Edits to a minibinder against a Bradyrhizobium DUF6314 protein

The binder covers a surface made mostly of beta strands, where hydrophobic and charged side chains lie side by side. The target is a DUF6314 domain-containing protein from Bradyrhizobium, possibly one domain of it, and the minibinder has 83 residues. All structures and effects on binding here are computed, not measured.

Target sequence: MIADGPQAAVVSAWRSPGDVFACLRGEWKLLRRLDGRGWMQGTATFSDGADGNLAYHERGRVRLDAQEFKAERKYVFAARAAGFAVYFAETPLRLFHEVKLTLANGTLTGQASHLCAADLYRSRYAFLPDGRFTIEHEVSGPKKSYLLSTMFAR

Starting design: MEALRRYLRRNRRTIKRVYREFFDVDPGESDENVRIEVVVPPDEDPEAREESFVIHIEDVDDDDTLTVTVEVPGGWYRLTVTL

A model of the two together, with the target as the first chain:
């Protein structure tokens, strides 16, 4: 209702766990940080793909060890009843993880994990009431130990 | 070609870390979804210019070796550098 305008009620831009997937569509600015040692700045898009999936494509500039690179990466997102699944963009698609979202205080959050050999990826998603979202990957394994944080805004 | 090889050798560790820690959360069997653009500084030749190359990381298991596929007009080639 118009009567509940922006100042009268704080409405989550994401609404509910089931609505997030459709709200992802479009272009986002991203900022990614690696343990305070490196960063990436760029854009990400979610565009319509096969079978109702969203094709994710990020591109930007990465800085690490005083070196700068341009890089791109793709994923495929697939809808789920209360969230989504993320696939590596391979042929055939390979599942990274599934995220089930729950609502608390206007923020939708979800966690997932993925085990690749001895490396464990613990991921946390937060869809903030102002329309931004974040993804954190905590990675631990014999040769990997880091926290990767990405913020998306538009 | 030799400028690219020299650049990759010098920067192989950083390039692998960028791939592993920013993009490749699971190296799996193939990571065709990641493209990295490197800008190779010119040689000492005063007429040489910067060149950009798009690479795909293929092998990250060996700390001293970097294997990439380099995109070129009409195709690609594989390049391996070692310390």

Each round edits the best design so far, initially the starting design, and is compared with it. Edits are carried forward only if they improve on it.

Round 1. Does the E21Y/R35P variant bind the target less or more avidly?

Result: Far less avidly, the prediction says, with no reliable bound structure. Binder E21, in the first helix, lay against target L34 and Y146. Binder R35, in the first strand, paired its backbone with target E72 and formed a salt bridge to it. Proline lacks both an amide hydrogen and a charge, making it a plausible culprit, though the edits are not separated.

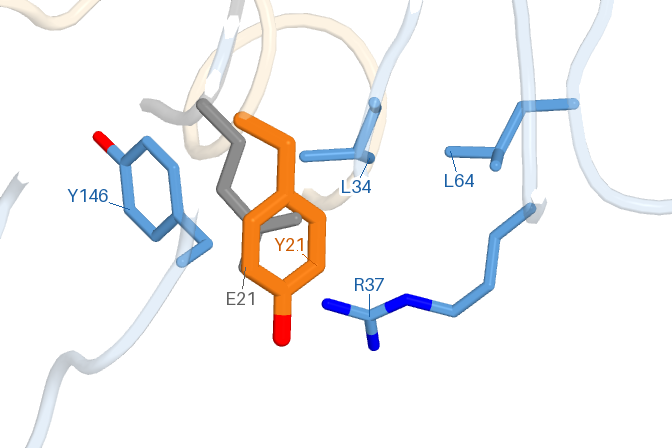
E21Y near target L34, R37, L64 and Y146, with the old side chain gray, the new one orange and target residues blue. Throughout, dashed lines are the polar contacts of just the one model drawn; some don't hold up in repeat predictions, and the text doesn't count them.

Round 2. After D26E/V34N, how well does this binder bind?

Result: Much less well, by prediction, and its placement becomes uncertain. Binder loop residue D26 fitted against target F88, H114 and C116, with a salt bridge to R94 and a hydrogen bond to H114. Binder V34 rested on target R73. Glutamate may be too long for that site, or asparagine may unsettle the strand.

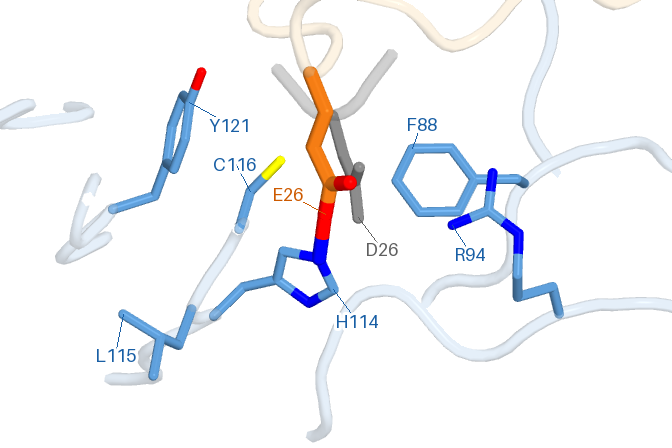
D26E among target F88, R94, H114 and C116.

Round 3. With V25L, is binding tightened or loosened?

Result: Seemingly neither, in the model. Leucine keeps this loop position's contacts with target F96 and Y121 and also reaches H137, while binder N33 loses a hydrogen bond to the backbone of target K74. There appears to be room for the larger side chain, but no reward, so valine stays.

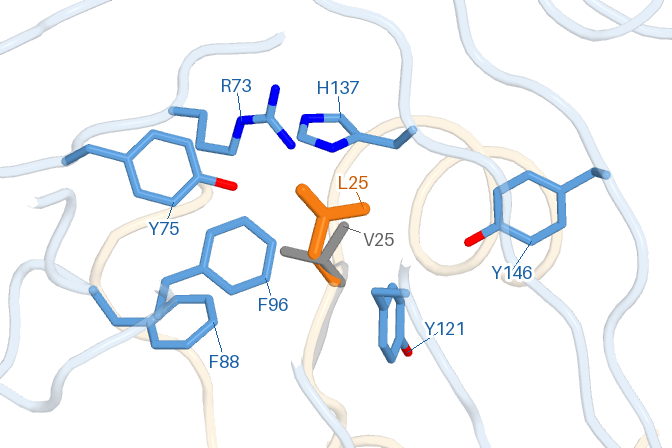
V25L near target F96, Y121 and H137.

Round 4. If I introduce F22D, does binding go down?

Result: Yes, predicted binding drops sharply, and no dependable complex emerges. Binder F22, late in the first helix, nestled among target R32, L34, G38, W39, M40 and V62. Putting a small, charged side chain into this largely hydrophobic pocket is probably costly.

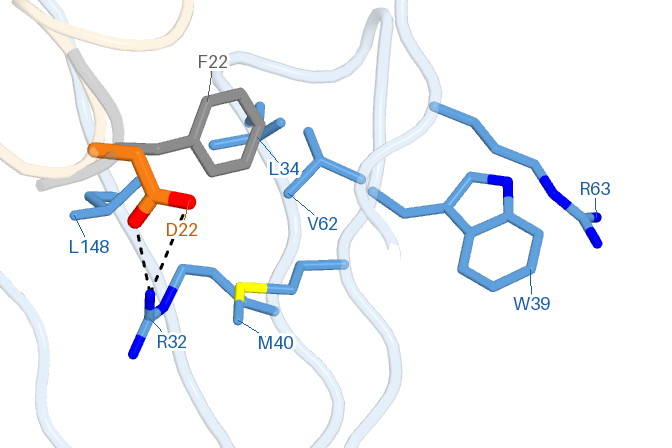
F22D beside target R32, L34, W39, M40 and V62.

Round 5. Would T14K/D26V strengthen the binder's grip?

Result: No, the computed grip weakens. Lysine touches target Q67 and F69 just as threonine did. Valine still sits against target F88, H114 and C116 and adds Y121, but the bonds to R94 and H114 vanish. Binder N33 also leaves target K74. The lost polar bonds are a likely cause, though lysine may contribute.

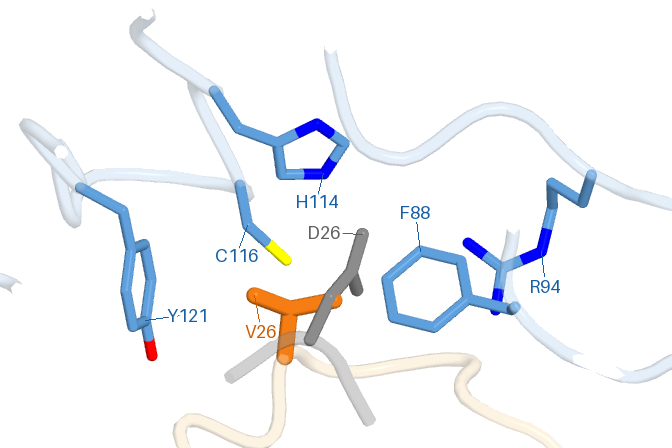
D26V among target F88, R94, H114, C116 and Y121.

Round 6. Does the E37D variant bind less or more avidly?

Result: Less avidly, as modelled. This binder strand position keeps both its backbone pairing and its packing with target K70, so the contacts do not explain the loss. Aspartate's poorer suitability for beta strands is one possibility.

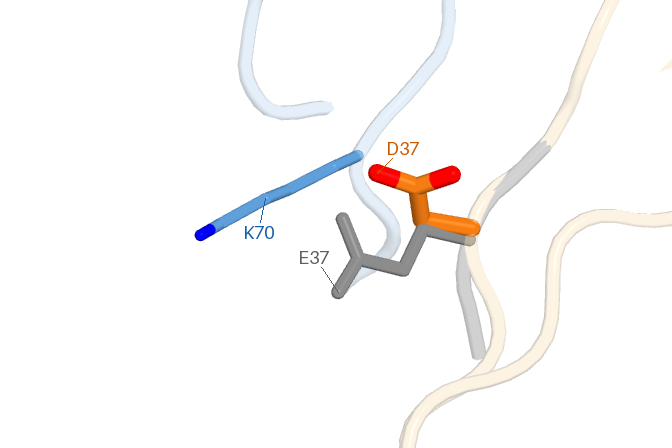
E37D next to target K70.

Round 7. After T14S, how well does the binder bind?

Result: Probably less well, according to the prediction. Threonine in the first helix leaned on target Q67 and F69, whereas serine only grazes D65 and Q67. The missing methyl group seems to cost the contact with the F69 ring.

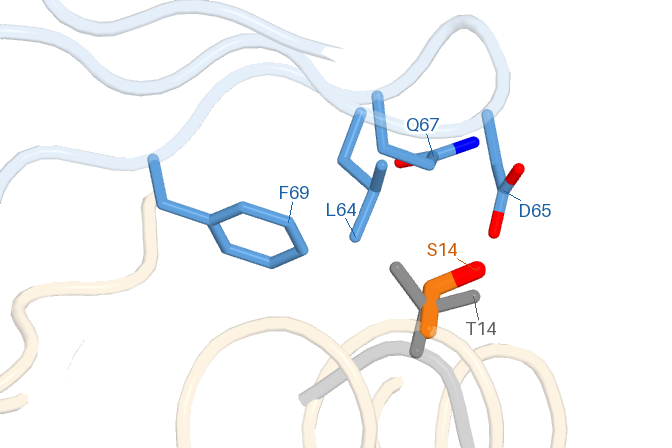
T14S near target L64, D65, Q67 and F69.

Round 8. With F23Y, is binding tightened or loosened?

Result: Greatly loosened, by the look of the model, which cannot settle on a bound position. Binder F23, just past the helix, lay against target M40, V62, A71 and R73. Tyrosine adds only a hydroxyl, suggesting that this pocket has no room or no partner for one.

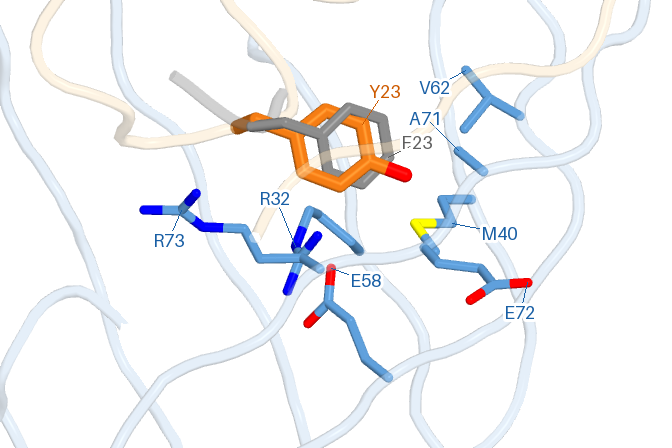
F23Y near target M40, V62, A71 and R73.

Round 9. If I introduce S30D, does binding go down?

Result: No, predicted binding holds steady. Both side chains merely brush target E90, so this binder loop position is probably too peripheral for the added charge to matter. Serine stays.

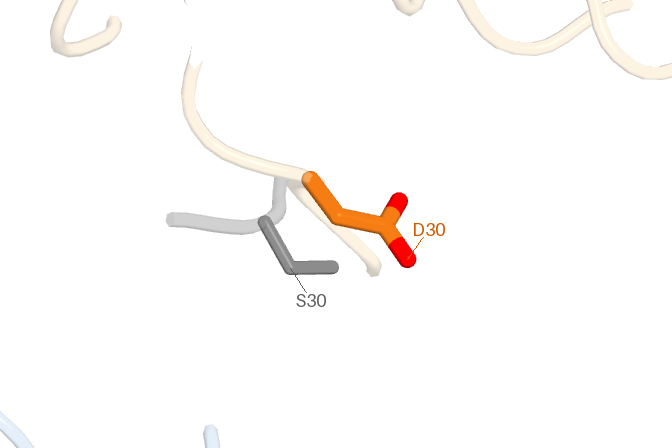
S30D, with no target residue close enough to be drawn.

Round 10. Would F22L strengthen the grip?

Result: No, computed binding stays roughly where it was. Leucine retains target R32 and W39 but gives up the rest of phenylalanine's pocket. Meanwhile binder D24 gains contacts with target Y121 and Y146, and binder V25 loses its backbone bond to Y121. Set beside F22D, this suggests that hydrophobic character matters more than the ring. The edit is not kept.

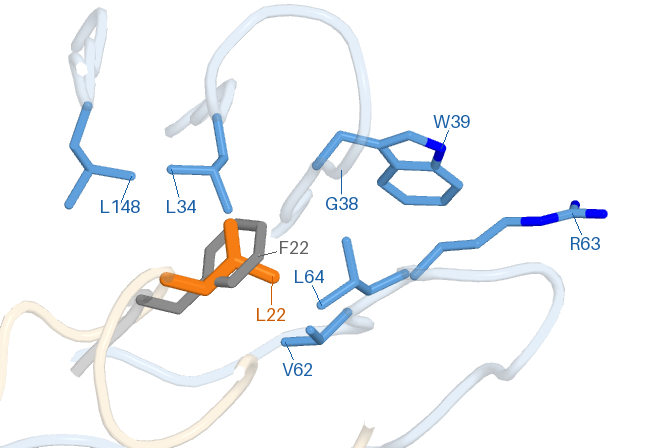
F22L near target L34, G38, W39 and V62.

Round 11. Does the P27L/E37L variant bind less or more avidly?

Result: Less avidly, the model suggests. Binder P27 touched target C116, but leucine finds no lasting partner there. Binder L37 keeps its contacts with target K70, although it cannot offer that lysine an opposite charge. Binder V25 and N33 also lose hydrogen bonds to the target. Either edit could be responsible.

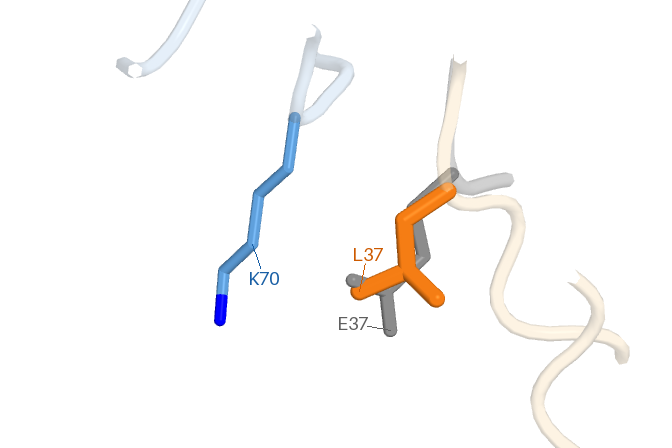
E37L next to target K70.

Round 12. After F22N/F23Y, how well does the binder bind?

Result: Far less well, by prediction, with no trustworthy arrangement of the two chains. Both phenylalanines lay on target M40 and V62, and both replacements are more polar. F23Y alone did comparable damage, so asparagine's share is unknown.

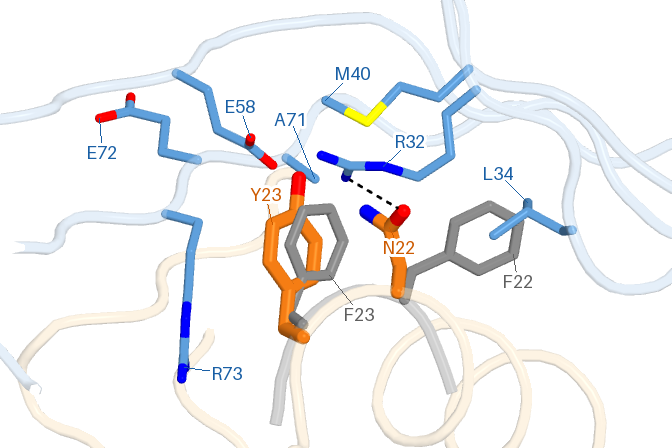
F22N/F23Y near target R32, L34, M40, A71 and R73.

Round 13. With R17Q/V34R, is binding tightened or loosened?

Result: Loosened, as computed. In the helix, glutamine replaces an unfavorable closeness to target R37 with a hydrogen bond, but forfeits the salt bridge to target D65. In the strand, the new arginine brings positive charge close to target R73, and binder F23 stops packing there. These costs may outweigh a new salt bridge between binder D24 and target K144.

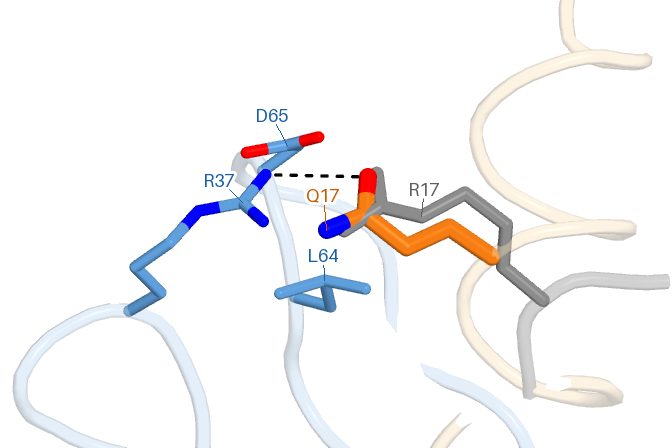
R17Q near target R37, L64 and D65.

Round 14. If I introduce E21Q/N33Y, does binding go down?

Result: Yes, predicted binding drops. Glutamine keeps glutamate's contacts with target L34 and Y146. Tyrosine, in the loop before the strand, retains backbone pairing with target K74 and reaches A89 and E90, but loses asparagine's side-chain hydrogen bond to K74. That bond also disappeared harmlessly with V25L, so the contacts leave the cause unclear.

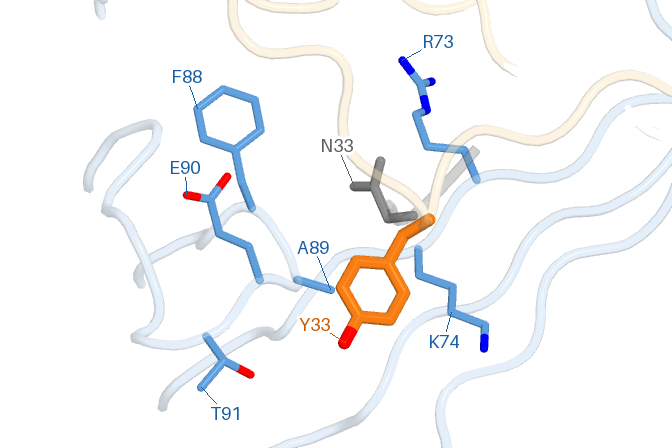
N33Y near target K74, A89 and E90.

Round 15. Would V34K strengthen the grip?

Result: No, it weakens the modelled grip. Lysine still touches target R73, and binder E29 gains a salt bridge to that arginine, while binder F22 slips off target G38. Every replacement of V34 tried is more polar and less suited to a strand, which may explain their poor showing, though only this one is tested alone.

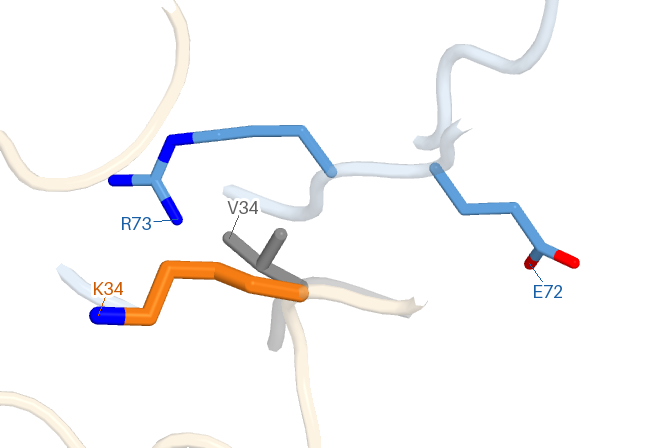
V34K beside target E72 and R73.

Round 16. Does the I15L/D24N variant bind less or more avidly?

Result: More avidly, the prediction says, and both edits are carried forward. Leucine in the helix rests on target F69 as isoleucine did. Binder D24 hardly reached the target, whereas asparagine settles against target Y121 and H137 and hydrogen-bonds to Y146. Binder E29 engages target R73 and F88, while binder N33 loses its side-chain hold on K74. A neutral amide may suit this aromatic patch better than a charge, but neither edit is isolated.

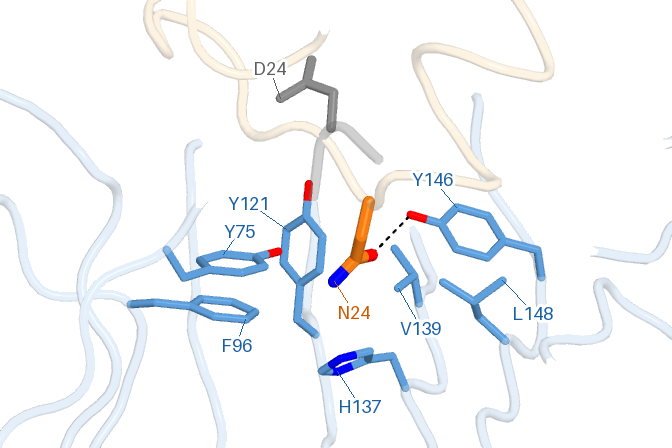
D24N among target Y121, H137, Y146 and L148.

Round 17. After P27D, how well does the binder bind?

Result: Probably better than before, as computed, and the edit is kept. Aspartate trades proline's contact with target C116 for a salt bridge to target K144. That attraction apparently outweighs the nearby negative charge of target D119, and it is something leucine could not supply here.

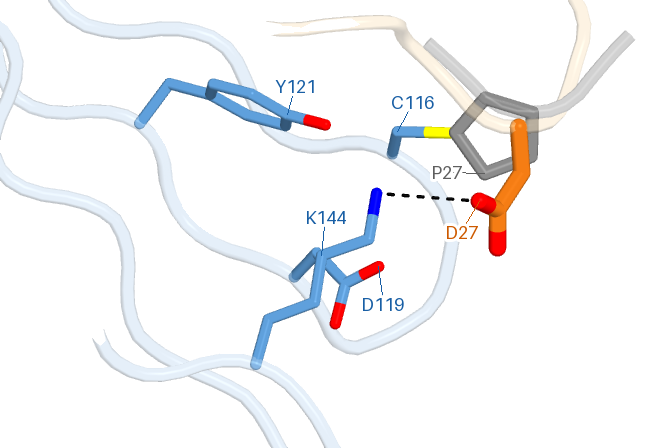
P27D near target C116, D119, Y121 and K144.

The overall best design carries I15L/D24N/P27D. It is predicted to bind far better than the starting design, with a confidently modelled interface.

Final design: MEALRRYLRRNRRTLKRVYREFFNVDDGESDENVRIEVVVPPDEDPEAREESFVIHIEDVDDDDTLTVTVEVPGGWYRLTVTL

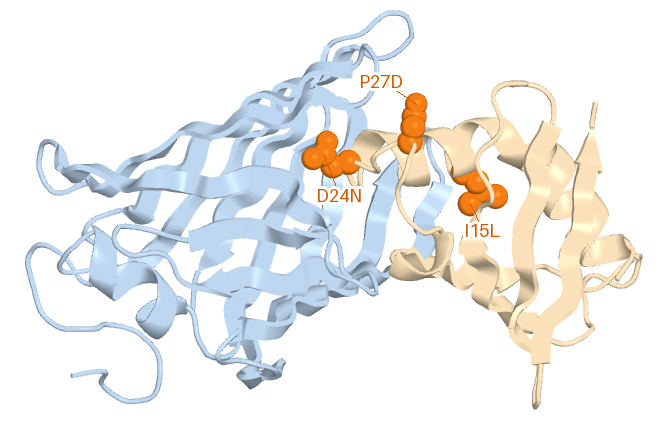
The final complex, with the target pale blue, the binder pale orange and the changed side chains as orange spheres.

The predictions favor a hydrophobic center on target L34, M40, V62, L64 and F69. Binder position 23 needs phenylalanine rather than tyrosine, and position 22 accepts phenylalanine or leucine but not aspartate. Along the helix, threonine at 14 does better than serine, while L15 and V18 cover target F69.

In the following loop, the predictions favor short polar side chains with matching partners: asparagine at 24 by target Y146, aspartate at 26 by target R94 and H114, and aspartate at 27 by target K144. Support for position 27 is the most direct, since the others change only in paired edits. Positions 25 and 30 tolerate the substitutions tried.

Binder residues 33, 35 and 37 pair their backbones with target K74, E72 and K70. Here the predictions favor keeping valine at 34, arginine at 35 and glutamate at 37, and avoiding positive charge next to target R73, aspartate at 37 and, probably, proline within the strand.